# Mutating a minibinder against Holliday junction resolvase

Target, Holliday junction resolvase (possibly a single domain): MKPSSAKAKARRLQNAVAALIRRRFGLAARDVRPASMGAHGADVQLSADAAARFPFAVECKNTERLNVWEALAQAEANADGLTPLLVFKRNRSKTYVTLEFEQFLELLEQKVSEK

Starting binder, 66 residues: DSEELEEKADEIQFKFAELAKKYGYSENEIMLVIEEKNGKLVIEFIEIKDEKLIKEILEEAEKIKQ

The two are predicted to dock like this:
């Protein structure tokens, strides 16, 4: 794989993730934007309105070899008060998410209590 | 071949980045979403109004798709 292909692969996932969030939450494009490549912070930039509806700091990995521990550490470092969320895929795979287990339980408890 | 489609999508994304830069757009101004549907690549232009850029991207994408 060429180095330029690796950057394109990473950007492609970031763009797809941002677009899906916009569609599912009814948000405008400027509310959910992929971060510039090489920028510090989360891989998906959220407006205040978007963060209220999707309170996650997304780290994206599109790679055949994923070091999940390093990726989770990056997601946590970039969280800035939001819930760290690792979003990942490789070629021919679905897109998966992972996050810290007790944070997942808190989200599930919150959803159940809103009924 | 879905591996081949993944590689073509990566090539299209790469070419878009080159063309967007040539036209003077930053990474945050415009965005391309490439999806695989029914064995075909589908391209969505997000907030892109530059007709010349769109035309050039589509032409390059068709070359890559064969």
């Amino acid at each position: 794989m060429k180095p330029s292909s690796a950057k394109a692969k990473a950007r492609r996932l970031q763009n797809a993730v941002a677009a899906l969030i916009r569609r599912r939450f009814g948000l405008a494009a400027r509310d959910v934007r992929p971060a510039s490549m090489g920028a510090h912070g989360a891989d998906v930039q959220l407006s205040a309105d978007a963060a209220a509806r999707f309170p996650f700091a997304v780290e994206c990995k599109n790679t055949e070899r994923l070091n999940v521990w390093e990726a989770l550490a990056q997601a946590e470092a970039n969280a800035d008060g939001l819930t760290p969320l690792l979003v990942f895929k490789r070629n021919r795979s679905k897109t998966y998410v992972t996050l810290e287990f007790e944070q997942f339980l808190e989200l599930l408890e919150q959803k159940v209590s809103e009924k | 071949d879905s591996e081949e489609l993944e590689e073509k999508a990566d090539e299209i994304q790469f070419k878009f980045a080159e063309l967007a830069k040539k036209y003077g757009y930053s990474e945050n101004e415009i965005m391309l979403v490439i999806e695989e549907k029914n064995g075909k690549l589908v391209i969505e232009f997000i907030e892109i109004k530059d007709e010349k850029l769109i035309k050039e991207i589509l032409e390059e994408a068709e070359k890559i798709k064969q």

The site is strongly basic. A target helix presents K9, R11, R12, R22 and R23 around A8, N15 and A19. The target's R33–M37 stretch and its K89, N91 and R92 offer further surface. All structures and binding outcomes here come from computational prediction, not measurement.

## Variant 1

Problem: What does N28Y do in the binder's loop?

Solution: Predicted affinity holds about level, and the start remains the running best. Asparagine hydrogen-bonds to target S36 and, through its backbone, R33. Tyrosine only grazes target R11, P34 and S36, so those bonds seem dispensable in this design.

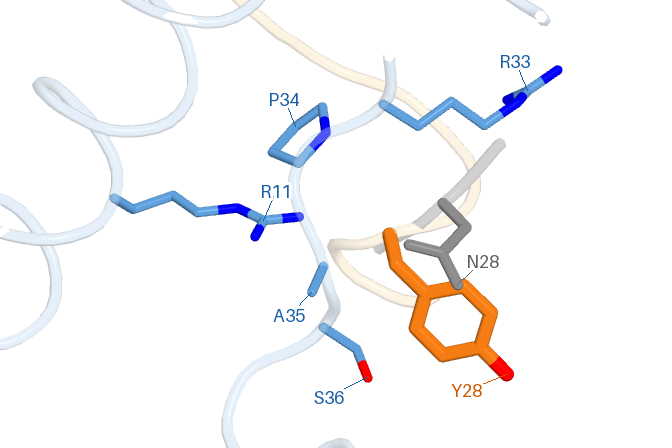
N28Y, with the old side chain gray, the new one orange, and target residues including R33 and S36 blue. Only one of the repeated predictions is pictured each time, with dashes for its possible hydrogen bonds; the description keeps to bonds found in a majority of the models.

## Variant 2

Problem: How does V33A, in the binder's first strand, fare?

Solution: The modelled interaction gets weaker, so valine stays. It rests against target N15 and A19, whereas the alanine variant cannot be placed reliably. Removing two methyl groups may leave too little packing.

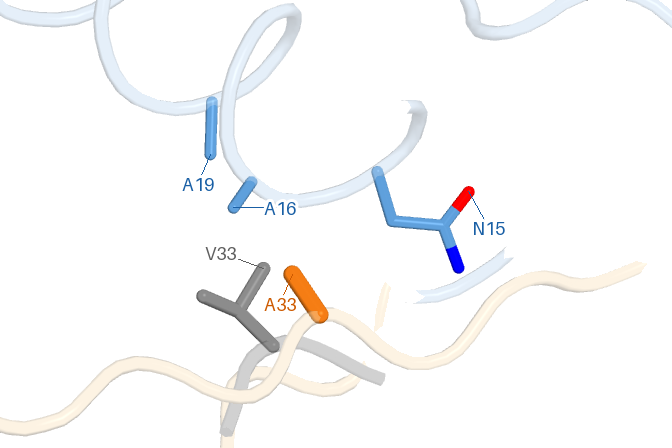
V33A beside target N15, A16 and A19.

## Variant 3

Problem: What follows from Q13W in the binder's first helix?

Solution: Predicted affinity rises, making this the running best. Both side chains lie against target A8, R11 and R12, but the broad indole probably covers the arginines better. Binder M31 gains contact with target A18 and A19, while binder A9 and V33 lose packing.

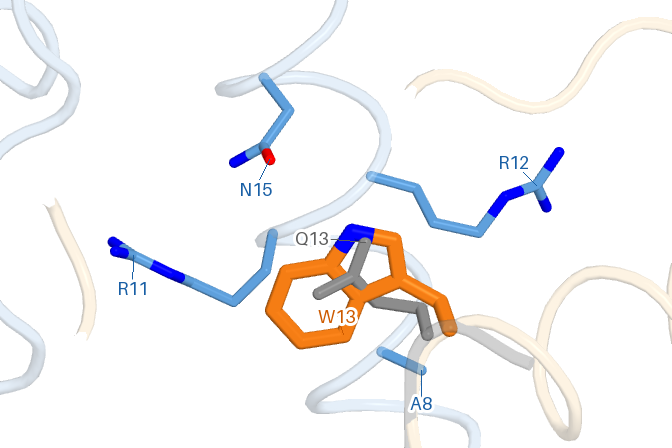
Q13W among target A8, R11, R12 and N15.

## Variant 4

Problem: What happens with F14E/E27D, in the binder's first helix and the following loop?

Solution: The modelled interaction gets stronger, and both mutations carry forward. Binder F14 merely touches target S4, whereas E14 hydrogen-bonds to it and meets target A8. Binder D27 keeps glutamate's contacts with target S36 and M37, adding a hydrogen bond to S36 and a backbone bond to target R11. The new polar contacts plausibly help, but neither mutation can be credited alone.

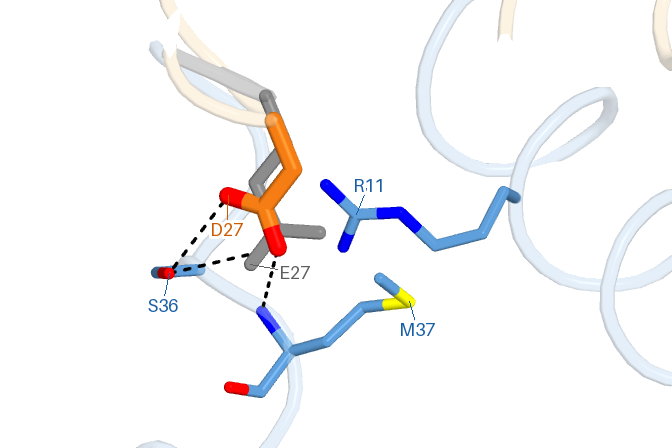
E27D beside target R11, S36 and M37.

## Variant 5

Problem: How does the binder's loop respond to N28D?

Solution: Predicted affinity falls sharply, and asparagine is retained. It contacts target R33 through S36, including a hydrogen bond to the P34 backbone; the aspartate variant has no dependable placement. Since tyrosine is tolerated in the starting design, the trouble may be added charge beside binder D27, more than loss of the amide.

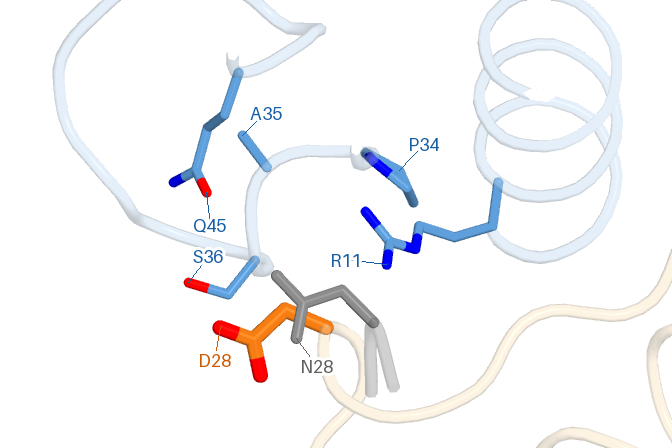
N28D near target R11, P34, A35, S36 and Q45.

## Variant 6

Problem: What does E3R/D27E do across the binder's first helix and loop?

Solution: The modelled interaction becomes much weaker, and neither mutation is kept. Binder R3 still touches target R92, pairing like charges, but loses glutamate's hydrogen bond to target N91. The longer binder E27 gives up bonds to target R11 and S36. Either change could be responsible.

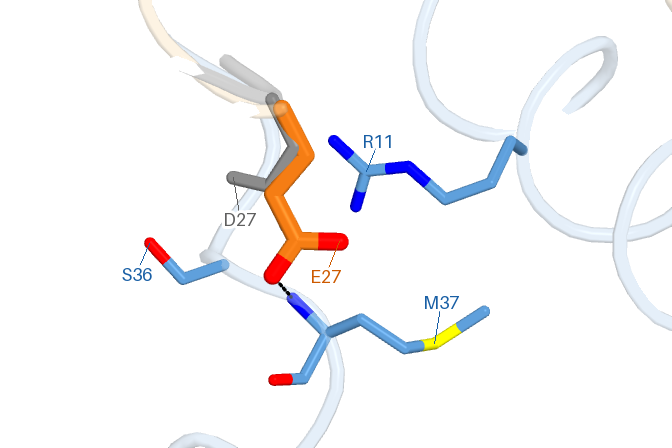
D27E with target R11, S36 and M37.

## Variant 7

Problem: What is the effect of E6V in the binder's first helix?

Solution: There is a large fall in predicted affinity, so glutamate stays. Valine preserves packing against target N91 but cannot replace the salt bridges to target R12 and K89. This basic patch appears to need a carboxylate.

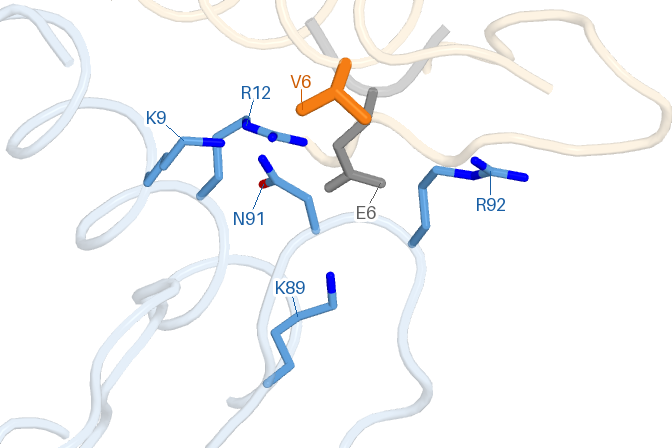
E6V amid target R12, K89, N91 and R92.

## Variant 8

Problem: How does S2Y, at the start of that helix, fare?

Solution: It makes the modelled interaction far weaker and is dropped. Serine and tyrosine both touch target R92, so the local contacts do not explain the result. Farther away, binder N28 loses its backbone bond to target R33.

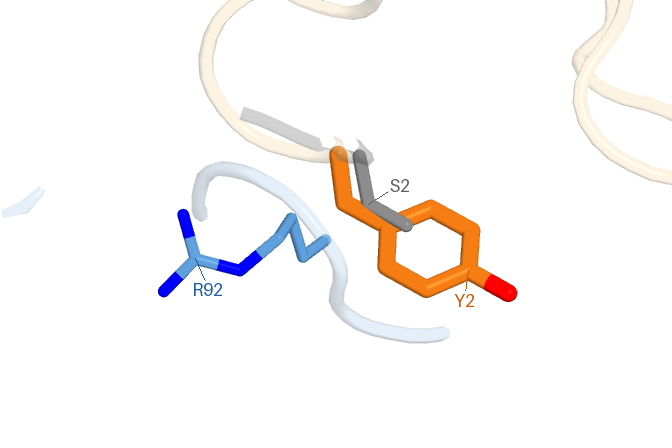
S2Y next to target R92.

## Variant 9

Problem: What comes of D10A/E14Q in the binder's first helix?

Solution: Predicted affinity falls steeply, leaving the running best unchanged. Binder D10 forms salt bridges with target K9 and R12, and binder E14 hydrogen-bonds to target S4; the variant's placement is uncertain. Removing two acids opposite a basic helix probably costs attraction, though their shares cannot be separated.

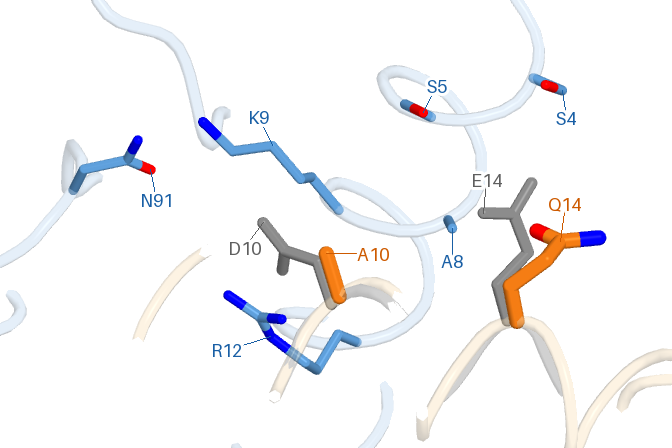
D10A/E14Q facing target S4, A8, K9 and R12.

## Variant 10

Problem: What does W13A do in the same helix?

Solution: The modelled interaction gets much weaker, and tryptophan stays. Alanine still reaches target A8 and R12 but no longer R11 or N15, suggesting that a large side chain is needed to span this surface.

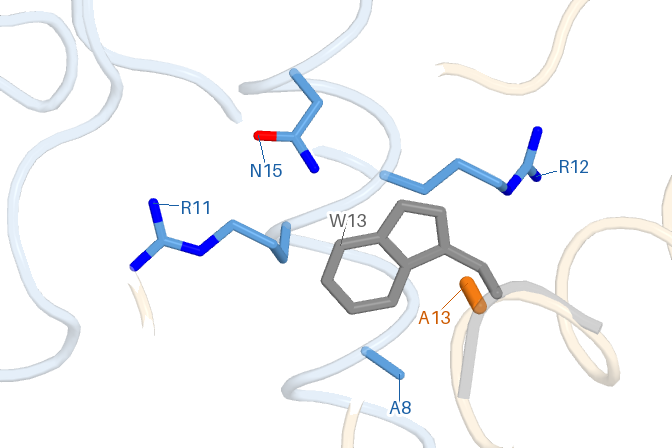
W13A against target A8, R11, R12 and N15.

## Variant 11

Problem: How does A9E, also in that helix, perform?

Solution: Predicted affinity falls far below that of the running best, which stands. Alanine just brushes target R12; glutamate engages target N91 and the R92 backbone, and the binder shifts. Binder E6 loses its bridges to target R12 and K89, and binder D10 its bridge to target K9. The extra acid apparently disrupts better pairings.

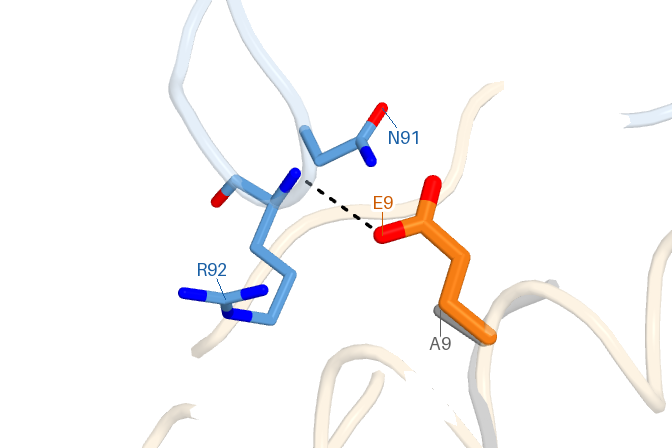
A9E near target N91 and R92, with the old binder laid onto the new pose.

## Variant 12

Problem: What follows from L32S in the binder's first strand?

Solution: A much weaker modelled interaction results, so leucine is kept. The backbone bond to target N15 survives, but neighbouring binder M31 loses contact with target N15 and A18. Leucine may help indirectly by holding the strand in position.

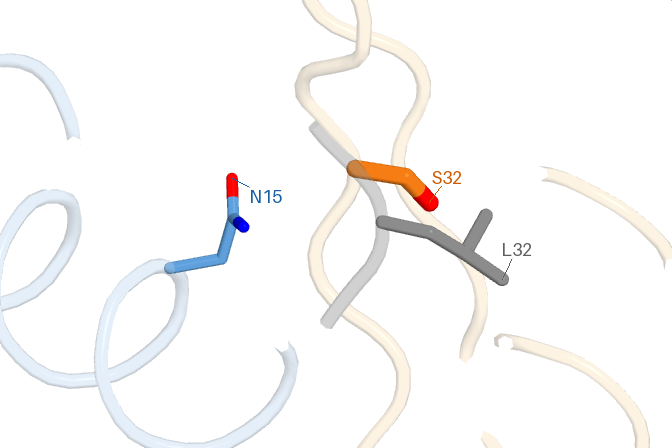
L32S beside target N15.

## Variant 13

Problem: What happens with E14D/E29R, in the binder's first helix and loop?

Solution: Predicted affinity falls greatly, and both are discarded. The shorter binder D14 hydrogen-bonds to target S5 instead of S4. Binder R29 loses glutamate's backbone bond to target R33 and brings positive charge near it. Either altered reach or repulsion could contribute.

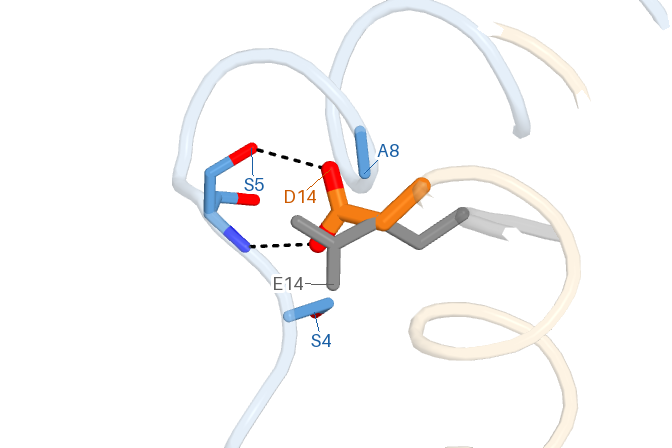
E14D with target S4, S5 and A8.

## Variant 14

Problem: What is the effect of I46F in the binder's second strand?

Solution: The modelled interaction gets stronger, giving a new running best. Isoleucine scarcely reaches target A19 and R22, whereas phenylalanine settles against A19, its longer ring probably filling space above that small side chain. Binder V33 regains contact with target N15, while binder W13 loses target A8.

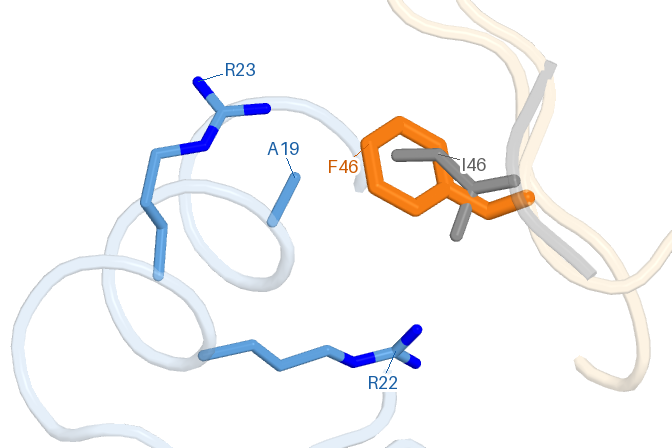
I46F near target A19, R22 and R23.

## Variant 15

Problem: How does D27N fare in the binder's loop?

Solution: Predicted affinity falls, so aspartate remains. Asparagine still lies against target S36 and M37 but loses the salt bridge and backbone bond to target R11, along with the S36 hydrogen bond. Because the two side chains are similar in size, charge is the likely difference.

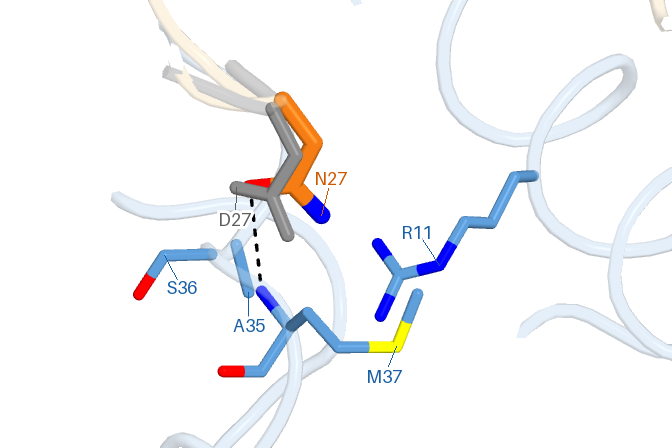
D27N beside target R11, S36 and M37.

## Variant 16

Problem: What does W13H do in the binder's first helix?

Solution: The modelled interaction gets far weaker, and tryptophan is retained. It covers target R11, R12 and N15 and hydrogen-bonds to N15, while histidine keeps only R12. A smaller aromatic ring seems insufficient.

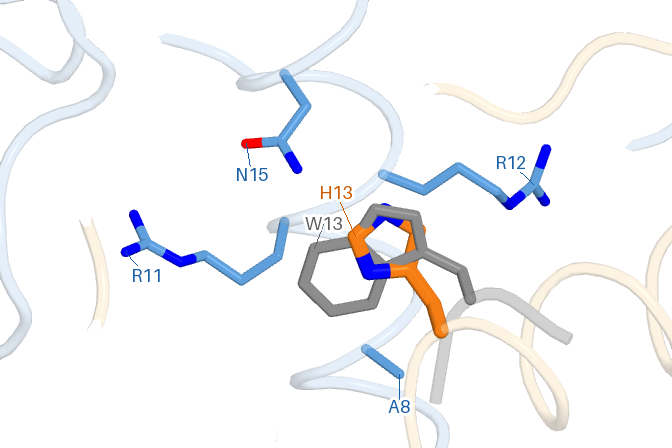
W13H among target A8, R11, R12 and N15.

## What this target wants

The overall best design carries Q13W/F14E/E27D/I46F, and its predicted affinity is far above that of the start: DSEELEEKADEIWEKFAELAKKYGYSDNEIMLVIEEKNGKLVIEFFEIKDEKLIKEILEEAEKIKQ

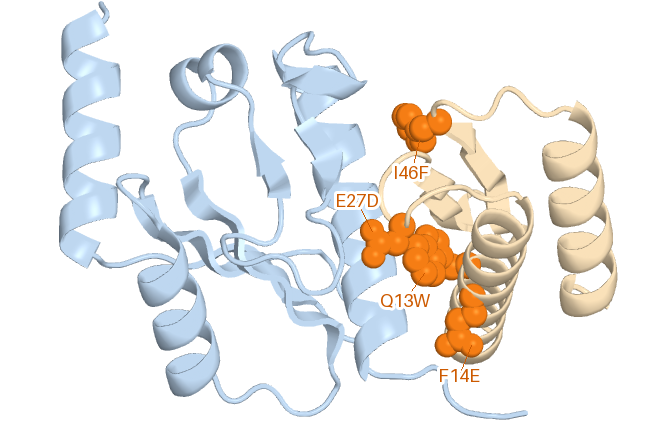
The final complex, with the target pale blue, the binder pale orange, and side chains that differ from the start as orange spheres.

The predictions favor precisely placed acids on the binder: E6 against target R12 and K89, and D27 against target R11 and S36. Binder D10, facing target K9 and R12, and binder E14, facing target S4, fit this pattern, although neither is tested alone.

They also favor large aromatics along the target helix, with binder W13 across target R11, R12 and N15, and binder F46 over target A19. The binder's first strand adds packing through M31 and does better with hydrophobic L32 and V33 intact.

In the binder, the predictions argue against shrinking W13, neutralizing E6 or D27, or replacing S2 with bulky tyrosine. They also disfavor acids at binder positions 9 and 28: even on this basic site, the value of a negative charge depends on where it sits.